The target was a FaeA/PapI family transcriptional regulator from Enterobacteriaceae, possibly one domain of it.

Target sequence: MTSLFNMIDANRDNLSNSSGSILQGKMHTVLMVVCGAGEEGLTTREIAELSDMSVYAARNWLLKLEEEGHIYKSSRPRNTTWHVILR

Starting nanobody (VHH), numbered sequentially along the chain: QVQLQESGGGLVQAGGSLRLSCAASGRTSSIGSLGWFRQAPGTEREFVAAIERPGVIAYYADSVKGRFTISIDKAKNTVYLQMNSLKPEDTAVYYCAAIAKDPTGPYYAYWGQGTQVTVSS

This is the structural model for those sequences.
Amino acid sequence: MTSLFNMIDANRDNLSNSSGSILQGKMHTVLMVVCGAGEEGLTTREIAELSDMSVYAARNWLLKLEEEGHIYKSSRPRNTTWHVILR
Amino acid sequence: QVQLQESGGGLVQAGGSLRLSCAASGRTSSIGSLGWFRQAPGTEREFVAAIERPGVIAYYADSVKGRFTISIDKAKNTVYLQMNSLKPEDTAVYYCAAIAKDPTGPYYAYWGQGTQVTVSS
Repeated sequence: MTSLFNMIDANRDNLSNSSGSILQGKMHTVLMVVCGAGEEGLTTREIAELSDMSVYAARNWLLKLEEEGHIYKSSRPRNTTWHVILR
Repeated sequence: QVQLQESGGGLVQAGGSLRLSCAASGRTSSIGSLGWFRQAPGTEREFVAAIERPGVIAYYADSVKGRFTISIDKAKNTVYLQMNSLKPEDTAVYYCAAIAKDPTGPYYAYWGQGTQVTVSS
């Protein structure tokens, strides 16, 4: 089933509504996880597991963090990994 | 592995202050980041603040910015949460969390047992 989750997360984060601080908290949780891996980076699945959220939700937060310049992705032979920008 | 133990919770009146401590033990050198989360009854767990271990860059939930300060004492492997200007909506169980790697294995999220903070009006 096509998820309403995708639209809700993007819009709520962009619209600065009253629930925006809780959603920003989920984004900061993902950032804490990526920072925890240092230079090694983590796959989206690893980040989702560590953040206690779905792979779908974690991916949306990772794309937003990348857009805001906090992290970058790198392709490995097997999977894409996410890495913090600057230390 | 890493063990985390919170302390410093309690009952405080609105406008008051508390300082939470989270003592880390075990393989503490493998910790890359530490943070605080909270959960009130009937709600989902909420991010509060985090700090990366090598640097002192901190992140805060908007609801606590300007009131809470996270800090770390690397010598004691202890992270602190200074909570000022407390409000009844800050009432929750506060959990310490860490992201750390086994030297040859995967990353893990480690959690403390939680400490209760109650802010009365």

The structures and outcomes below were all computed by a structural model; they are plausible, but none has been checked by experiment.

## Trial 1: A50M, I99S, Y107L

It seemed that A50M, I99S and Y107L, placed together in the baseline, were strongly unfavorable to predicted binding. In the baseline, A50 in CDR2 sat against the target's M32. In CDR3, I99 packed on the target's V33 and G36, while Y107 lay against A37, E40 and L42 and hydrogen-bonded to E40 and to the backbone of A37. With the three substitutions the model found no trustworthy placement, so the new residues had no contacts to read. One likely factor was that L107 cannot hydrogen-bond through its side chain as Y107 did, but the three changes were not separated. The baseline was unchanged.

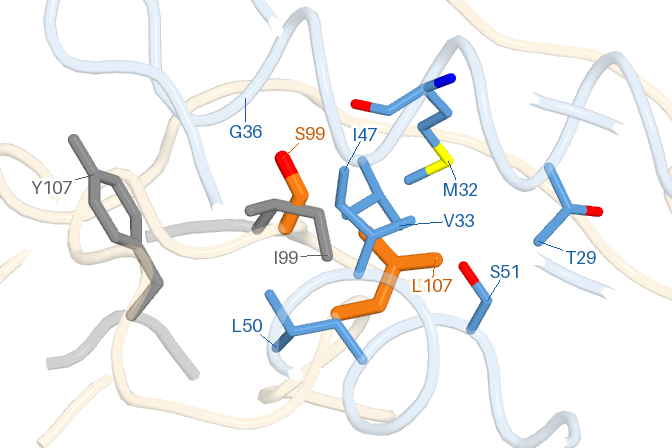
Y107L and I99S, with the variant laid onto the earlier design's pose, near the target's T29, M32, V33, G36, I47, L50 and S51; the old side chains are gray, the new ones orange and the target's residues blue. Throughout, dashed lines are the polar contacts of just the one model drawn; the text follows the consensus of the predictions, so the two can differ.

## Trial 2: E52Y, P103S

Note on E52Y with P103S: predicted binding went down by a large margin. E52, in CDR2, had made only slight contact with the target's C35 and R87, and P103, in CDR3, had no lasting contact at all. The variant gave no dependable pose. The old contacts were too sparse to explain so large a loss, and the pair left open which substitution mattered. The baseline kept E52 and P103.

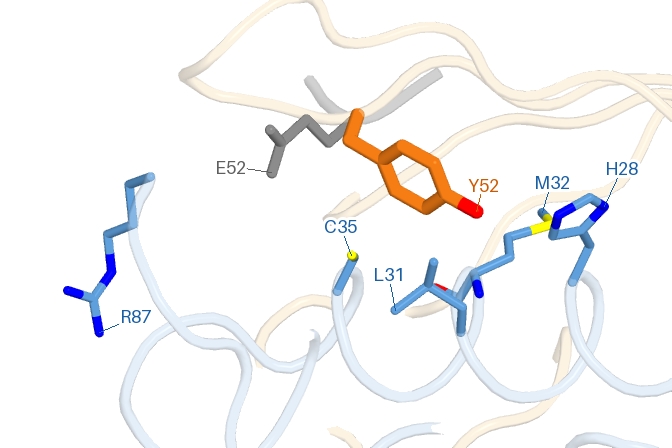
E52Y, with the variant laid onto the earlier design's pose, near the target's H28, L31, M32, C35 and R87.

## Trial 3: A58T

What happened to predicted binding with A58T was that it went down sharply. A58, in CDR2, did not touch the target in any lasting way, and neither did T58. The binder nonetheless settled differently on the target. T is larger and more polar than A, but the contacts did not show why this change cost so much. The baseline kept A58.

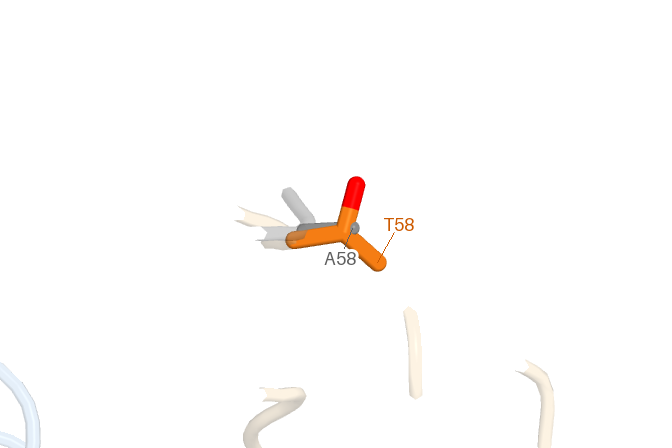
A58T, with no target residue close enough to be drawn.

## Trial 4: S33V, Y59L, Y108A

What was modeled in this case was S33V, Y59L and Y108A together, and they appeared to impair binding to the target, by a plain margin. In CDR1, S33 had hydrogen-bonded to the backbone of the target's M32 and packed on C35; V33 packed on M32 and G36 instead. In CDR2, Y59 had packed on the target's H28, L31 and C35, whereas L59 only grazed H28. In CDR3, residue 108 brushed the target's L50 both before and after. The pose moved, and the binder's F47 gained packing on M32. The loss probably owed something to V33, whose apolar side chain cannot hydrogen-bond, though L59's lost contacts may have counted as well. The baseline stayed as it was.

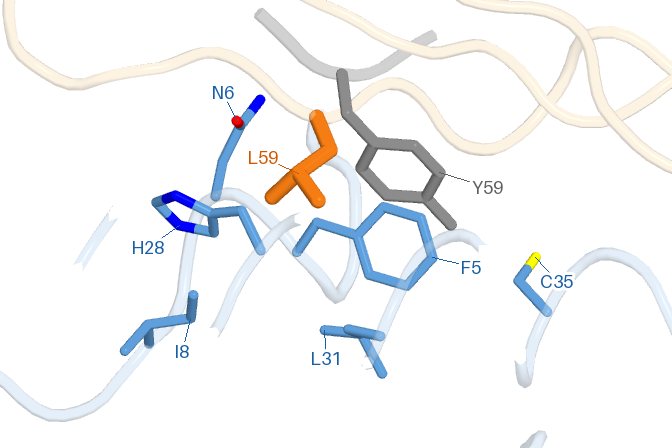
Y59L near the target's F5, N6, I8, H28, L31 and C35.

## Trial 5: Y59N, A98Y

It seemed that Y59N and A98Y, placed together in the baseline, were strongly unfavorable to predicted binding. Y59 in CDR2 had packed on the target's H28, L31 and C35, and A98 in CDR3 had lightly touched M32. No reliable arrangement of the variant emerged. N59 is smaller than Y59 and lacks its aromatic ring, so it probably could not replace that packing; A98Y, a large increase in size, may have contributed too. Neither was tested apart here, and neither was carried forward.

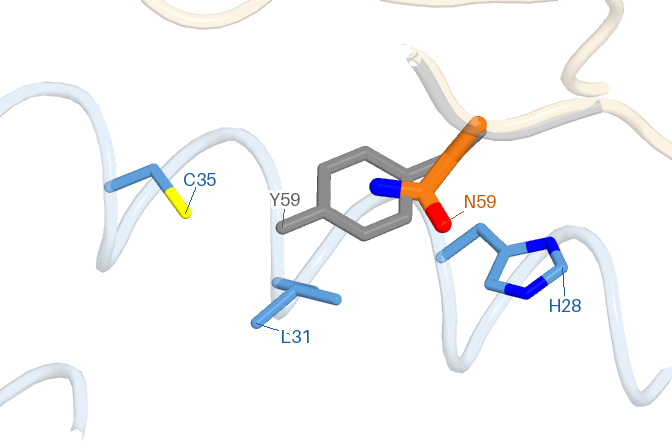
Y59N, with the variant laid onto the earlier design's pose, near the target's H28, L31 and C35.

## Trial 6: S33K

Note on S33K: predicted binding went down by a large margin. In the baseline, the small S33 of CDR1 hydrogen-bonded to the backbone of the target's M32 and packed on C35. With K33, the model could not place the complex with confidence. K is much longer than S and positively charged, which probably suited this largely apolar patch poorly. As the only substitution, S33K accounted for the whole predicted loss. The baseline kept S33.

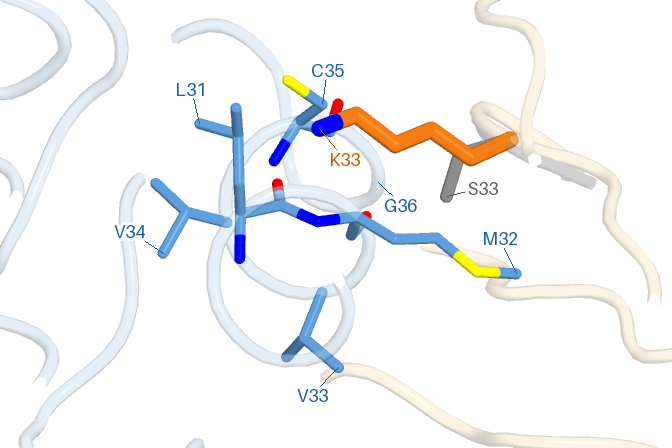
S33K, with the variant laid onto the earlier design's pose, near the target's L31, M32, V33, V34, C35 and G36.

## Trial 7: A97Y

What happened to predicted binding with A97Y was that it went down sharply. A97, at the start of CDR3, had made only light contact with the target's M32. The substitution left the model without a convincing pose, so no contacts could be assigned to Y97. The likeliest reason was size: Y is far bulkier than A, and the change stood alone. The baseline kept A97.

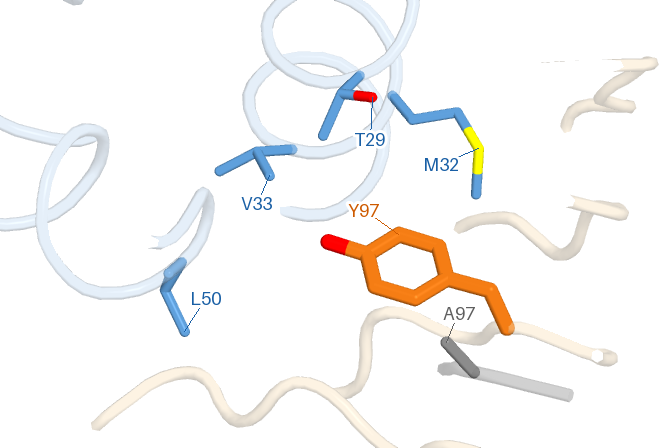
A97Y near the target's T29, M32, V33 and L50.

## Trial 8: S33R, Y107I

What was modeled in this case was S33R with Y107I, and the pair appeared to impair binding to the target severely. S33 had hydrogen-bonded to the backbone of the target's M32 and packed on C35. Y107 had packed on A37, E40 and L42, with hydrogen bonds to E40 and to the backbone of A37. The variant's pose was too uncertain to read. R33 brought bulk and positive charge, and I107 lost the polar group of Y107; either or both may have been responsible. The baseline was unchanged.

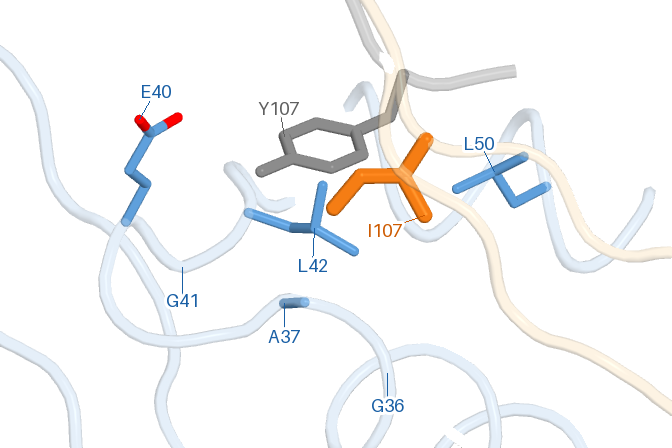
Y107I near the target's G36, A37, E40, G41, L42 and L50.

## Trial 9: E52F

It seemed that E52F, placed in the baseline, was favorable to predicted binding, by a plain margin. E52 in CDR2 had only skimmed the target's C35 and R87; F52 packed firmly on C35. The pose shifted, and the binder's Y59 lost its own packing on C35. Exchanging a charged side chain for an apolar aromatic one probably suited the contact with C35. E52F was carried forward, and the design with F52 became the baseline.

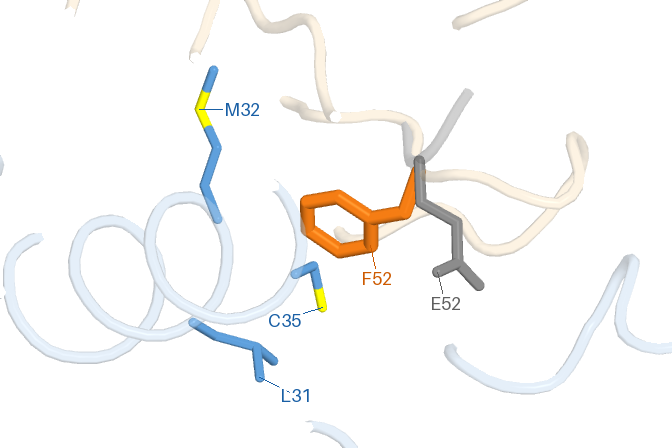
E52F, with the old binder laid onto the new pose, near the target's L31, M32 and C35.

## Trial 10: I57T, Y107I

Note on I57T with Y107I: predicted binding went down by a large margin. I57 in CDR2 had packed on the target's L4, while T57 held no lasting contact. In CDR3, Y107 had packed on A37, E40 and L42 and hydrogen-bonded to E40 and to the backbone of A37. I107 still packed on A37 and L42, and added L50, but both hydrogen bonds were gone. The binder also moved on the target. Apolar packing by I107 probably did not make up for the lost polar contacts, though I57T may share the blame. The baseline kept I57 and Y107.

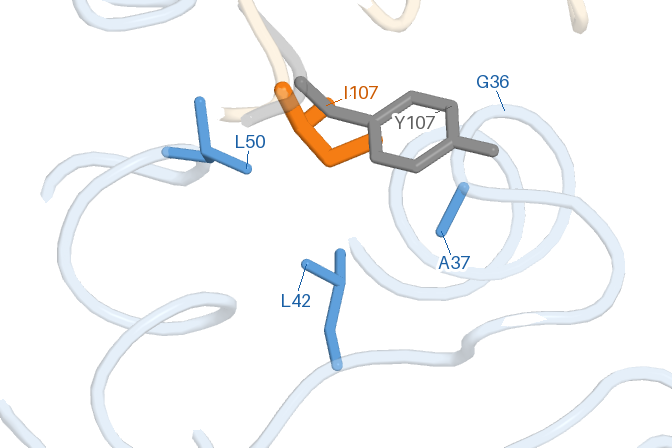
Y107I, with the old binder laid onto the new pose, near the target's G36, A37, L42 and L50.

## Trial 11: Y59H

What happened to predicted binding with Y59H was that it went down sharply. In this baseline, Y59 of CDR2 packed on the target's I8, L15, H28 and L31. H59 kept only a faint contact with L31, and the pose shifted. The binder's F52 gained packing on L31, which did not offset the loss. H is smaller and more polar than Y, so it was probably a poorer partner for the apolar residues in this setting. The baseline kept Y59.

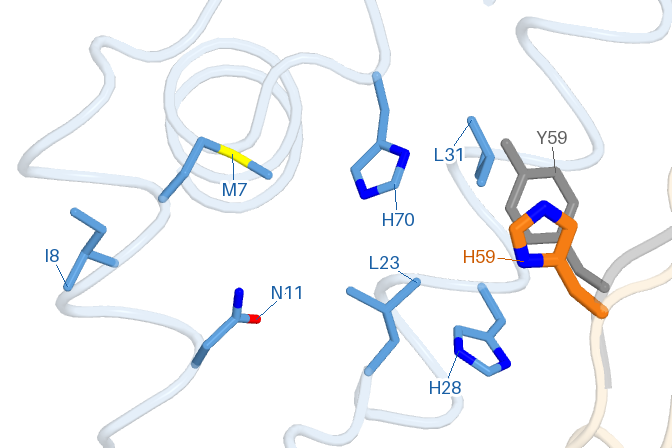
Y59H near the target's M7, I8, N11, L23, H28, L31 and H70.

## Trial 12: I57Y, P106R, Y108G

What was modeled in this case was I57Y, P106R and Y108G together, and they appeared to enhance binding to the target, by a plain margin. In CDR2, I57 had packed on the target's L4, while Y57 only skimmed R87. In CDR3, residue 106 had no lasting contact as either P or R, and residue 108 brushed L50 as either Y or G. The pose shifted, and the binder's K101 lost its packing on E40. These contacts did not explain the gain, and no single substitution could be credited. All three were carried forward, joining F52 in the baseline.

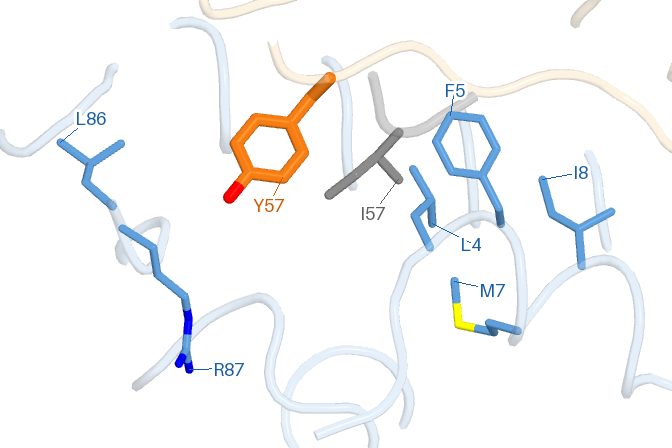
I57Y near the target's L4, F5, M7, I8, L86 and R87.

## Trial 13: S33N, R53K

It seemed that S33N and R53K, placed together in the baseline, were strongly unfavorable to predicted binding. S33 had hydrogen-bonded to the backbone of the target's M32 and G36. N33 kept the bond to M32, lost the one to G36, and packed on both residues. In CDR2, R53 had packed on the target's L86, and K53 made weaker contact there. The pose shifted as well. N is bulkier than S, which may have disturbed a close fit, but the effect of R53K was not separated. The baseline kept S33 and R53.

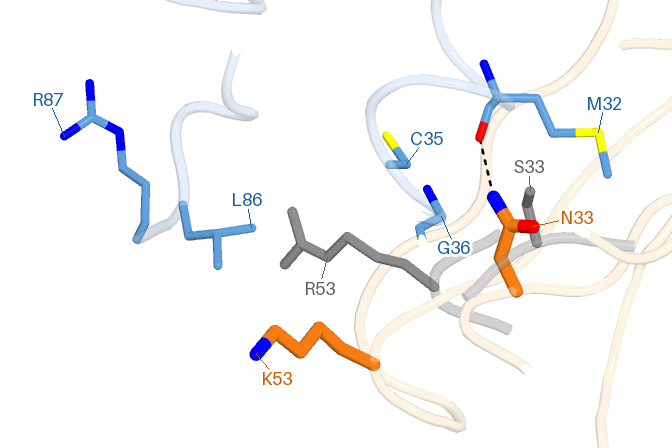
S33N and R53K near the target's M32, C35, G36, L86 and R87.

## Trial 14: Y59H

Note on Y59H, now tried in the baseline with F52, Y57, R106 and G108: predicted binding stayed put. Y59 had packed on the target's H28, L31 and M32 and hydrogen-bonded to the backbone of H28 and M32. H59 kept the packing on H28 and L31 but lost those hydrogen bonds. The pose shifted. Elsewhere, the binder's A24 packed on F5, and I31 packed on L4 and formed a backbone-to-backbone hydrogen bond with it. These new contacts probably balanced the losses. The baseline kept Y59.

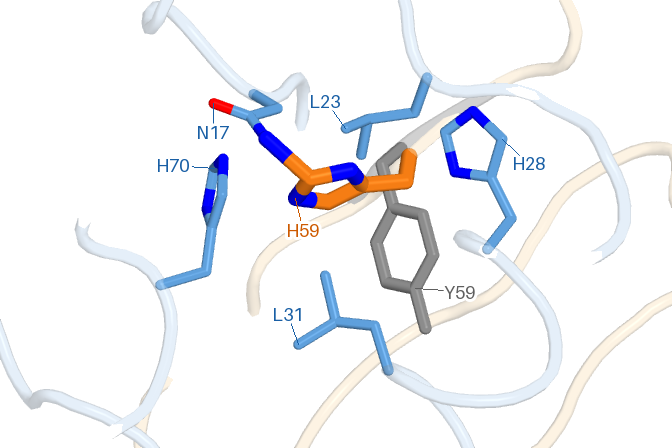
Y59H, with the old binder laid onto the new pose, near the target's N17, L23, H28, L31 and H70.

## Trial 15: F52K, Y59H

What happened to predicted binding with F52K and Y59H together was that it went up, by a plain margin. F52 had packed on the target's C35; K52 packed on C35, V84 and L86 and hydrogen-bonded to the backbone of C35. Y59 had packed on H28, L31 and M32, with hydrogen bonds to the backbone of H28 and M32. H59 kept all that packing and hydrogen-bonded to H28 itself. As the pose shifted, the binder's F47 gained packing on M32, and Y57 gained packing on C35 and a hydrogen bond to H70, while Y107 lost its bond to the backbone of A37.

K probably worked here because its long side chain combines an apolar stretch with a polar end. Y59H alone had been neutral in this same baseline, which pointed to F52K or to the pairing, but F52K was not tested alone. Both substitutions were carried forward.

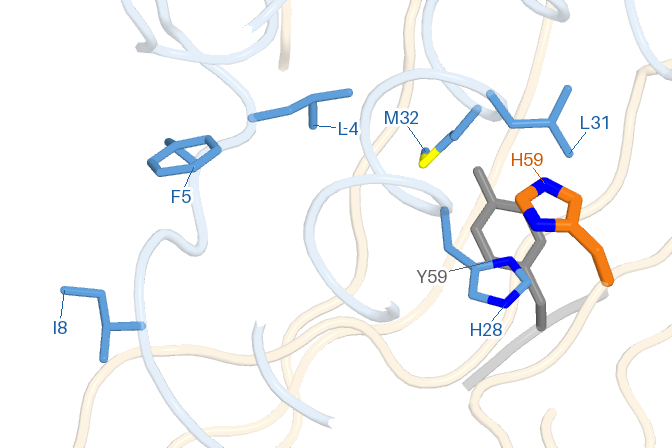
Y59H near the target's L4, F5, I8, H28, L31 and M32.

## Trial 16: I31V, G55R, V56G

What was modeled in this case was I31V, G55R and V56G together, and they appeared to leave binding to the target unaffected. I31 in CDR1 and G55 and V56 in CDR2 had no lasting contact with the target, and neither did their replacements. Changes this far from the interface probably had little to gain or lose, although opposing small effects could not be ruled out. The baseline was unchanged.

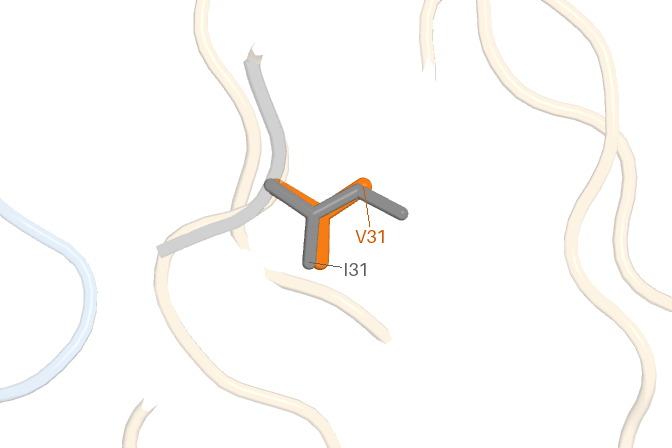
I31V, with no target residue close enough to be drawn.

## Trial 17: A50I

It seemed that A50I, placed in the baseline, was strongly unfavorable to predicted binding. A50 in CDR2 had packed on the target's M32, and I50 packed on both L31 and M32. Around it, the binder's A97 gained packing on M32 and I99 on L50, but F37 lost T29, and F47 and H59 both lost M32. The pose shifted. The larger side chain probably crowded its neighbors, costing more than its own added contact returned. The baseline kept A50.

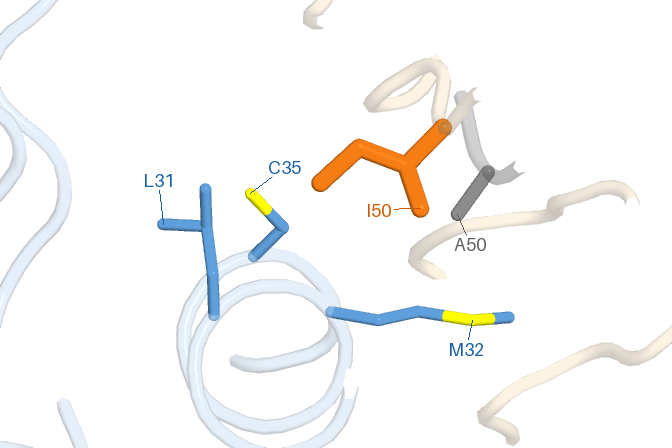
A50I near the target's L31, M32 and C35.

## Final design

The overall best was the design from trial 15, carrying K52, Y57, H59, R106 and G108. It was predicted to bind far better than the starting nanobody, with a confidently modeled interface.

Final nanobody sequence: QVQLQESGGGLVQAGGSLRLSCAASGRTSSIGSLGWFRQAPGTEREFVAAIKRPGVYAHYADSVKGRFTISIDKAKNTVYLQMNSLKPEDTAVYYCAAIAKDPTGRYGAYWGQGTQVTVSS

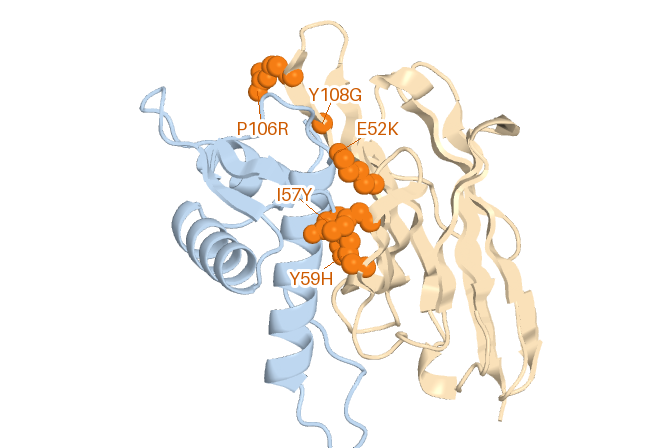
The whole final complex, with the target pale blue, the binder pale orange and the side chains that differ from the start shown as orange spheres.

## What this target wants from a binder

The predictions favored small residues where the binder meets the target's M32 to G36 stretch. S33 hydrogen-bonded to the backbone of M32 and G36 and packed on C35. K33 alone was predicted to be very harmful, and V, R and N also fared worse, though always alongside other changes. A50 should likewise stay small: I50 added contact yet lost heavily. A97 did not tolerate Y.

Position 52 favored a side chain that engages C35. F52 improved on E52 by itself, and K52, reaching C35, V84 and L86, came with a further gain when paired with H59. Y52 failed alongside P103S, so an aromatic ring is not a guarantee. Position 59 needed packing on H28 and L31, but its best residue depended on the surroundings: Y59H was harmful in one baseline, neutral in another and part of a gain beside K52. L59 and N59 appeared only in losing combinations.

In CDR3, Y107 packed on A37, E40 and L42 and hydrogen-bonded to E40. Every combination that replaced it with L or I lost heavily, so keeping Y is the cautious choice, though its role was never isolated. I99, which packed on V33 and G36, is also best kept apolar, on similarly shared evidence. Y57 finally packed on C35 and V84 and hydrogen-bonded to H70, but it arrived with R106 and G108, whose own value remains unclear.

Several contacts were never tested by substitution: F37 and F47 on the apolar helix surface, K101 in a salt bridge with E40, and D62 in one with R12. Their chemistry suits their partners, which is a reason to preserve them. What the predictions advise against is bulk at 33, 50 or 97, positive charge at 33, and the assumption that a residue without contacts is free to change, since A58T lost heavily while touching nothing.